User: What is the target, and where does the binder sit?

Reply: It is a globin domain-containing protein from weevils (Curculionoidea). A three-helix minibinder lies against a mostly helical site with hydrophobic, polar and positively charged side chains. All structures and binding effects here are computed predictions, not measurements.

User: Here is the target: MGVYVSQLWGTGRTDDADPVTGLTSRDKYLITKTWARLSNGDAAVQTGVAIFLALFKKHPKYHQLFPFRDTPLEELPKNNRFRAHCVSLMYSFTSIVQNIENTVLLQELLTKQGVAHVPRKVPVHAYEELRIVLMELFSTLMNDEEQKSWEKFLKLGFSIISDGATKASEKI

And the starting binder: MSEEDKKKLEEAYKDLEEIYKEAEKNGDEGFFEEFMKLFKKYDKLIKTNPEVALDLAFYAFFELK

Folding the sequences together gives this model.
């Protein structure tokens, strides 16, 4: 009885949306749980590889922006520079997810992401393209409820990134 | 961030530069292992200062490539 009740409440509420982010406790739990699975130990590099390969397959123009532009997609998983970029992506993403409960810091990290891309002239629509790629990948790795939480989170995150990039561009 | 953490971040940038210099000179054998060792060495800095993960990633992506 007590273990069953604890497990139900431990999975998070759905009626307590954060007034700033719109994320419920259930959303935050599912995002944290699924990301921990995808970023745990040996999985971390593989997840980063899957994300970049999915991005490059759907949008080959982004592959051309990297020093490994001449390495075919099937050879990238063993390319050491590519693997380093995958790890860097995973550390950045993990830092953001681990602070999902800290709304102020979360917004600062996401704004920093948007601002950092302005000098590289990354178009704002690239974030939407990445969001779509991520959701396609997640559809093979997550159930419907988990996917709904992630889509909410990614839309929020890319909105903040876009806002940061826009404001930085206006000051330049 | 504290003055101690700022010094550690400066050290992390230098360590990252050296990994890339070594790979440039002698090829990529061991490059990924050294890259992973760097992130493990600075894991506490990153946990205390989550923005450092972004700072290091951006340096690697845009400056060192």
């Amino acid at each position: 009885m007590g273990v069953y009740v604890s497990q139900l409440w431990g999975t998070g509420r759905t009626d307590d949306a954060d007034p700033v982010t719109g994320l419920t406790s259930r959303d935050k739990y599912l995002i944290t749980k699924t990301w921990a699975r995808l970023s745990n130990g040996d999985a971390a590099v593989q997840t980063g590889v899957a994300i970049f390969l999915a991005l490059f397959k759907k949008h080959p123009k982004y592959h051309q922006l990297f020093p490994f532009r001449d390495t075919p997609l099937e050879e990238l998983p063993k390319n050491n520079r590519f693997r380093a970029h995958c790890v860097s992506l995973m550390y950045s993403f993990t830092s953001i997810v681990q602070n999902i409960e800290n709304t102020v810091l979360l917004q600062e990290l996401l704004t920093k992401q948007g601002v950092a891309h302005v000098p590289r002239k990354v178009p704002v629509h690239a974030y939407e393209e990445l969001r779509i790629v991520l959701m396609e990948l997640f559809s093979t790795l997550m159930n419907d409820e988990e996917q709904k939480s992630w889509e909410k989170f990614l839309k929020l995150g890319f909105s903040i990134i876009s806002d940061g990039a826009t404001k930085a561009s206006e000051k330049i | 961030m504290s003055e101690e953490d700022k010094k550690k971040l400066e050290e992390a940038y230098k360590d990252l530069e050296e990994i890339y210099k070594e790979a440039e000179k002698n090829g990529d054998e061991g490059f990924f292992e050294e890259f992973m060792k760097l992130f493990k060495k600075y894991d506490k800095l990153i946990k205390t200062n989550p923005e450092v993960a972004l700072d290091l990633a951006f340096y690697a992506f845009f400056e060192l490539k």

Each step mutates the parent, meaning the best binder so far. Its terminal Lys65 touches target Pro67 and has a backbone hydrogen bond with target Arg81. Could leucine in place of Lys65 give a tighter hold?

Reply: No, the predicted hold is looser. Leucine touches target Pro67 and His85, but binder Asp28 loses its salt bridge to target Arg81, which may outweigh the added packing.

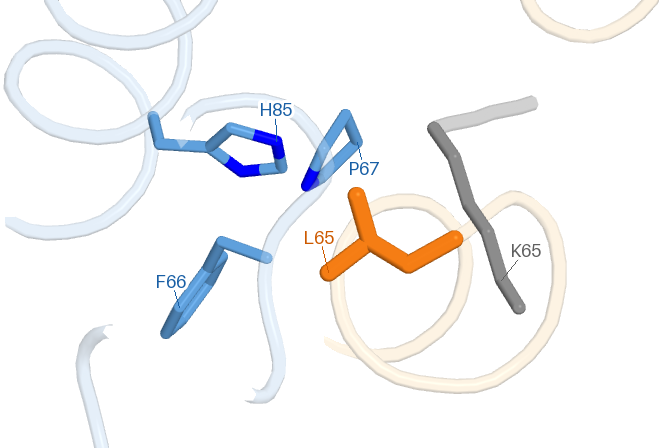
Leucine (orange) in place of binder Lys65 (gray), with target Phe66, Pro67 and His85 (blue). The close-ups each come from a single predicted structure, whose polar contacts are dashed; the description keeps to bonds found in a majority of the models.

User: Binder Glu63, in helix 3, forms a salt bridge with target Arg120. Does asparagine in place of Glu63 reduce affinity?

Reply: No, predicted affinity seems steady, and the parent stays. Asparagine makes no lasting target contact, so the bridge may contribute little, as is common when water competes for the charges.

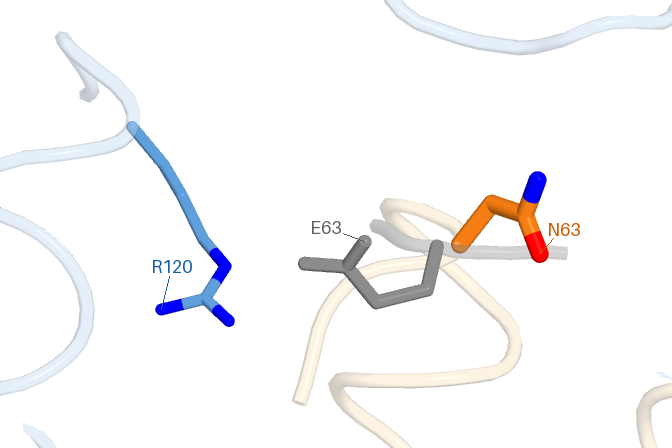
Asparagine in place of binder Glu63, with target Arg120.

User: Binder Ala23, in helix 1, grazes target Arg81. Should valine in place of Ala23 go into affinity maturation?

Reply: No, it is predicted to undermine binding. Valine still only brushes that arginine, whose salt bridge to binder Asp28 disappears. The branched side chain may disturb the nearby loop.

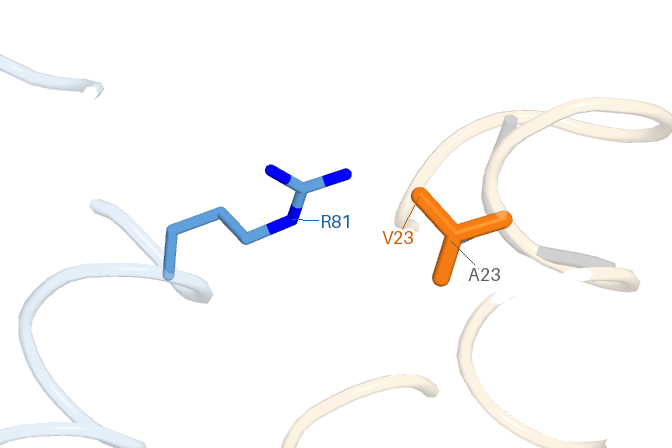
Valine in place of binder Ala23, with target Arg81.

User: Binder Phe62, in helix 3, rests against target His117 and Arg120. Does methionine in place of Phe62 favour binding or disfavour it?

Reply: The prediction disfavours it. Methionine keeps only the arginine contact, and binder Phe61 loses its packing against target His85 and Ser88. The ring may help seat this end of the helix.

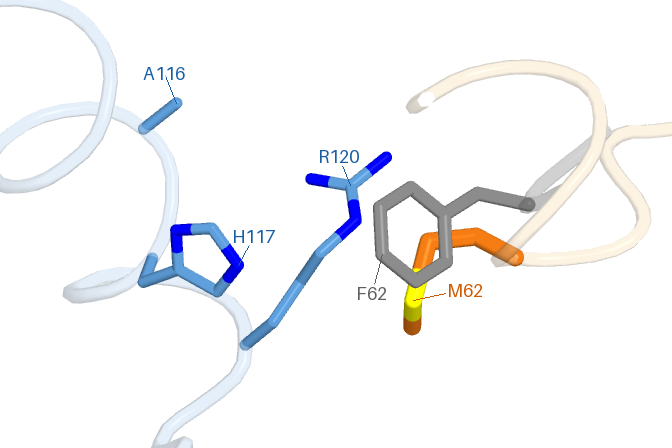
Methionine in place of binder Phe62, with target Ala116, His117 and Arg120.

User: Binder Ala53, in helix 3, touches target Tyr91. Does threonine in place of Ala53 make the association less stable?

Reply: Yes, the modelled association is less stable. Threonine keeps that contact and adds target Ser95, so the contacts don't explain the result. Its lower helix propensity might contribute.

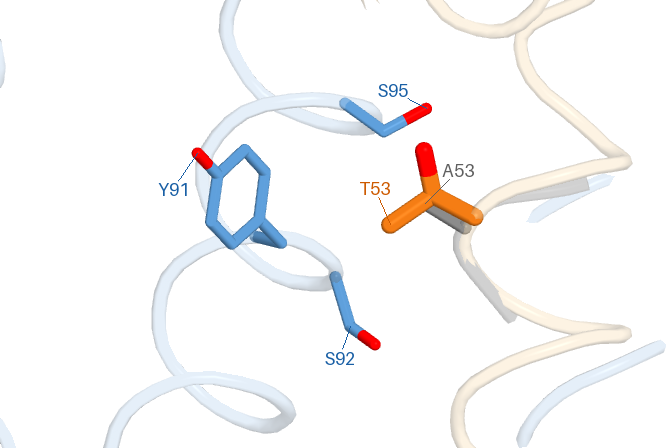
Threonine in place of binder Ala53, with target Tyr91, Ser92 and Ser95.

User: Binder Phe39, in helix 2, also meets target Tyr91. Could arginine in place of Phe39 tighten the hold?

Reply: No, a far looser hold is predicted. The binder cannot be placed reliably, so its new contacts are unknown. A flexible, charged side chain probably substitutes poorly for an aromatic ring here.

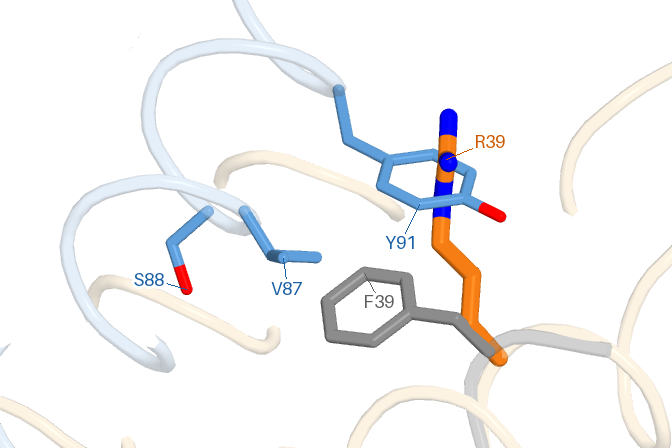
Arginine in place of binder Phe39, laid onto the parent's pose, with target Val87, Ser88 and Tyr91.

User: Binder Tyr20, in helix 1, leans on target Arg81. Does phenylalanine in place of Tyr20 reduce affinity?

Reply: Yes, computed affinity decreases. Without its hydroxyl, the ring has no consistent target contact, and binder Lys65 loses its backbone hydrogen bond with target Arg81. The hydroxyl may help organize this polar region.

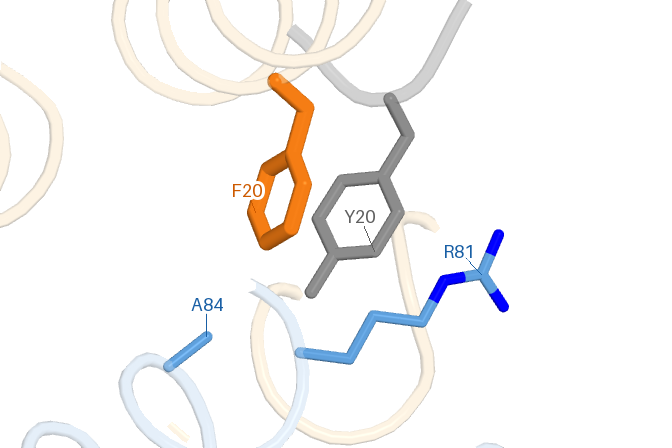
Phenylalanine in place of binder Tyr20, with target Arg81 and Ala84.

User: Binder Phe58, in helix 3, lies against target Gln113 and Ala116. Should tyrosine in place of Phe58 go into affinity maturation?

Reply: Yes, it is predicted to boost binding greatly, and this becomes the parent. Tyrosine touches target Ala116 and Arg120 and hydrogen-bonds to that alanine's backbone. Elsewhere, binder Glu29 gains a backbone hydrogen bond with target Asn80. The added hydroxyl probably anchors the ring while preserving aromatic packing.

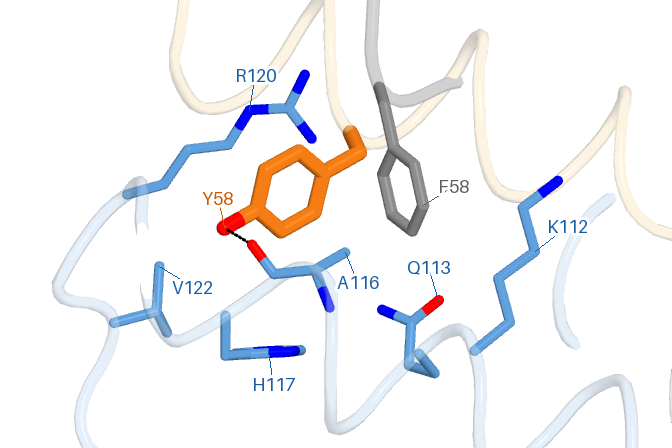
Tyrosine in place of binder Phe58, with target Gln113, Ala116, His117 and Arg120.

User: Binder Glu51, in helix 3, just skims target Leu109 and Lys112. Does leucine in place of Glu51 favour binding or disfavour it?

Reply: It strongly disfavours predicted binding. Leucine packs against both residues, but the bond between binder Glu29 and target Asn80 goes. Removing a negative charge near the lysine may cost more than the packing repays.

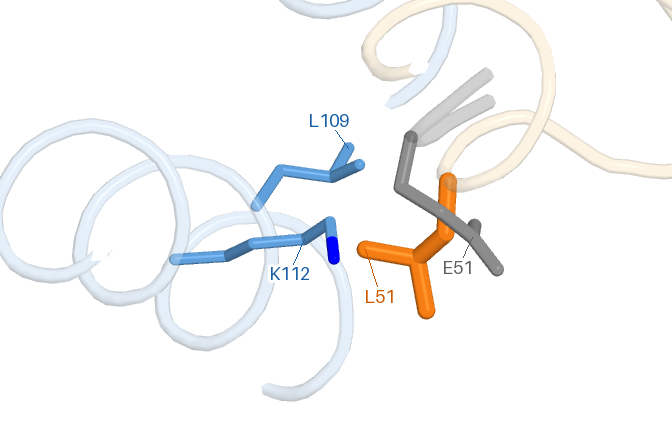
Leucine in place of binder Glu51, with target Leu109 and Lys112.

User: Binder Phe32, in helix 2, nestles among target Val45, Asn80, Arg83 and Val87. Does methionine in place of Phe32 destabilize the association?

Reply: Yes, it is expected to be far less stable. Methionine touches target Arg83, Ala84 and Val87 but misses Val45 and Asn80. A slender chain apparently cannot span this patch as the broad ring does.

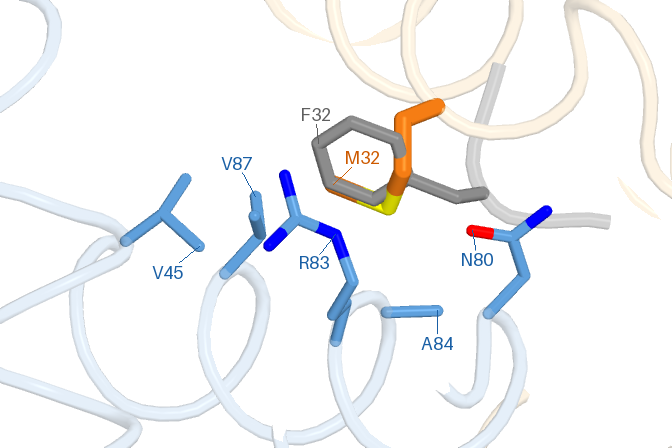
Methionine in place of binder Phe32, with target Val45, Asn80, Arg83, Ala84 and Val87.

User: Binder Phe61, in helix 3, contacts target Phe52, His85, Ser88 and Leu89. Could methionine in place of Phe61 give a tighter hold?

Reply: No, the modelled hold is much looser. Methionine retains target His85 and Ser88, with a backbone hydrogen bond to the histidine, but loses target Phe52 and Leu89. Reaching those hydrophobic residues likely takes the ring's bulk.

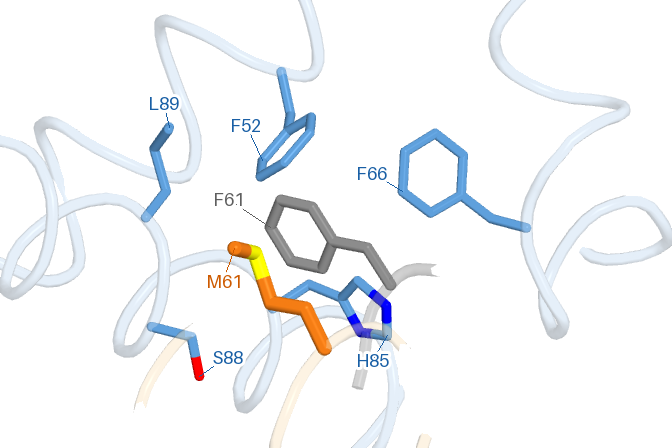
Methionine in place of binder Phe61, with target Phe52, His85, Ser88 and Leu89.

User: Binder Ala57, in helix 3, sits against target Ser88. Does leucine in place of Ala57 reduce affinity?

Reply: Yes, predicted affinity falls sharply. Leucine touches target Ser88 and Tyr91, while binder Phe39 loses target Val87 and Ser88. The larger side chain seems to crowd a snug spot.

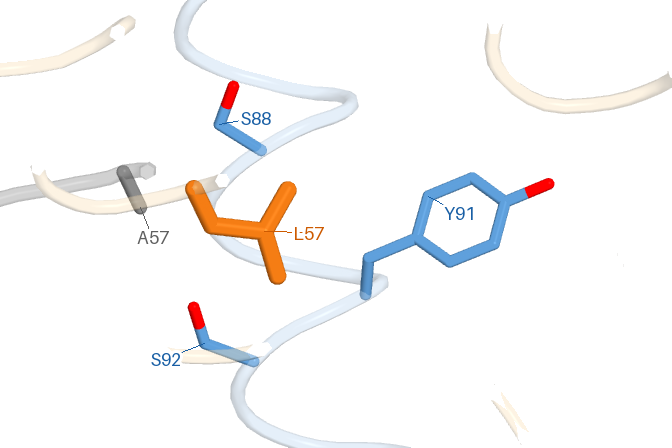
Leucine in place of binder Ala57, with target Ser88, Tyr91 and Ser92.

User: Binder Phe31, in helix 2, covers target Asn80, Arg81 and Ala84. Should asparagine in place of Phe31 go into affinity maturation?

Reply: No, it is expected to undermine binding severely. No dependable arrangement of the complex emerges, so there are no contacts to compare. A small polar group presumably cannot replace the ring's packing surface.

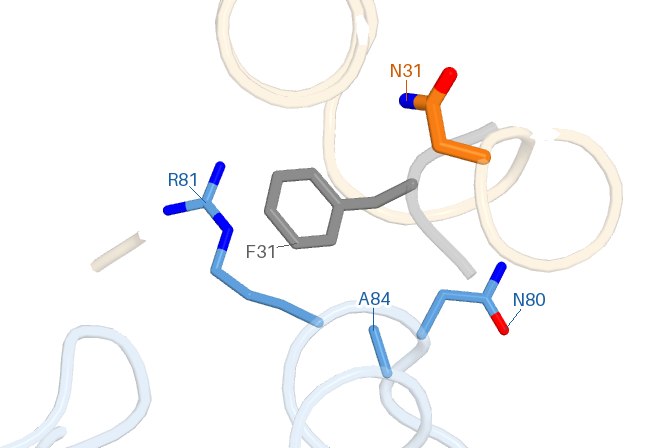
Asparagine in place of binder Phe31, with target Asn80, Arg81 and Ala84.

User: In this parent, binder Phe39 touches target Val87, Ser88 and Tyr91. Does lysine in place of Phe39 favour binding or disfavour it?

Reply: It heavily disfavours computed binding. Of those contacts, lysine keeps only target Tyr91. As with arginine, trading the ring for a charged chain probably sacrifices packing, and partly burying a charge is costly.

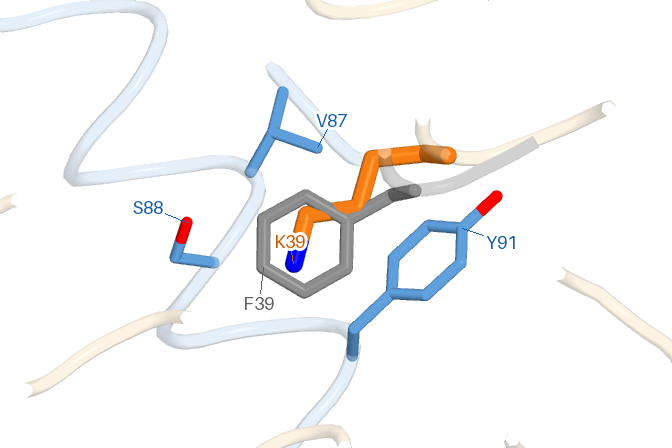
Lysine in place of binder Phe39, with target Val87, Ser88 and Tyr91.

User: Against those same target residues, does tyrosine in place of binder Phe39 make the association less stable?

Reply: No, the predicted association becomes more stable, and this mutation joins Tyr58 in the parent. Tyrosine keeps the ring's contacts and adds a hydrogen bond to target Ser88. Polarity seems welcome here when it comes on an uncharged ring and finds a partner.

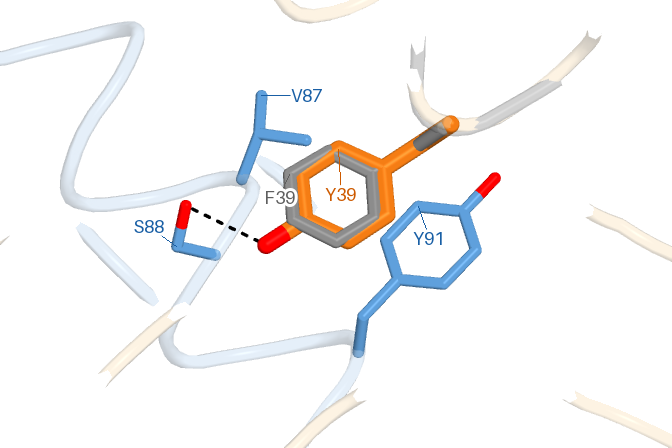
Tyrosine in place of binder Phe39, with target Val87, Ser88 and Tyr91.

User: Binder Ala57 still touches target Ser88. Could valine in place of Ala57 tighten the hold?

Reply: No, the computed hold is looser. Valine keeps that contact, but binder Ala53 loses target Tyr91 and binder Phe61 loses target Phe52. As with leucine, extra bulk may keep neighbouring residues from settling against the target.

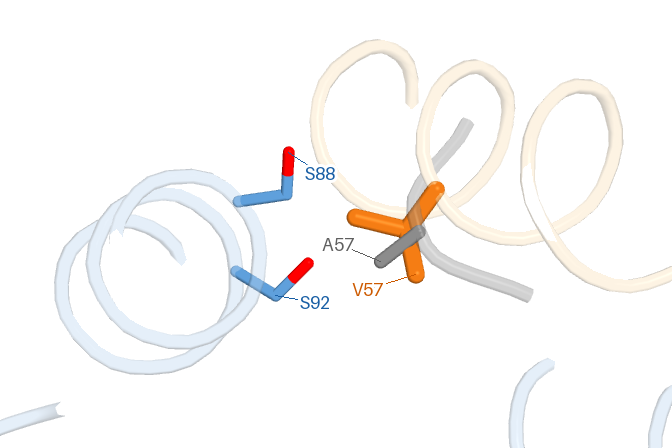
Valine in place of binder Ala57, with target Ser88 and Ser92.

User: Which design is best overall?

Reply: The binder with tyrosine in place of both Phe39 and Phe58, which is predicted to bind far better than the start, with a confidently modelled interface.

Its sequence is: MSEEDKKKLEEAYKDLEEIYKEAEKNGDEGFFEEFMKLYKKYDKLIKTNPEVALDLAYYAFFELK

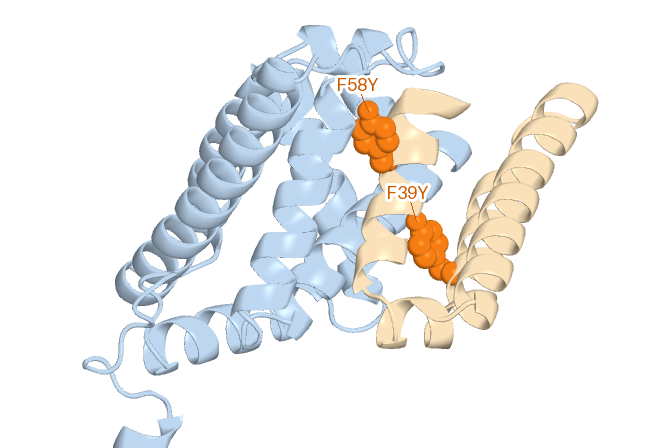
The final complex, with the target pale blue, the binder pale orange and the binder's Tyr39 and Tyr58 side chains as orange spheres.

User: What does this target want from a binder?

Reply: The predictions favour aromatic rings along binder helices 2 and 3. Binder Phe31 and Phe32 cover the target helix from Asn80 to Val87, while binder Phe61 reaches target Phe52 and Leu89. Tyrosine suits binder positions 39 and 58, where it adds hydrogen bonds to target Ser88 and the target Ala116 backbone. Around these rings, the predictions favour small alanines at binder positions 53 and 57, and keeping binder Tyr20, Ala23, Glu51, Phe62 and Lys65. Binder Glu63 tolerates asparagine.

The binder changes they argue against are positive charge at 39, methionine for the rings at 32, 61 or 62, asparagine at 31, leucine at 51, and extra bulk at 23, 53 or 57. Touching more of the target is not enough: the predicted gains come from keeping a ring that already fits and giving it a hydroxyl with a partner in reach.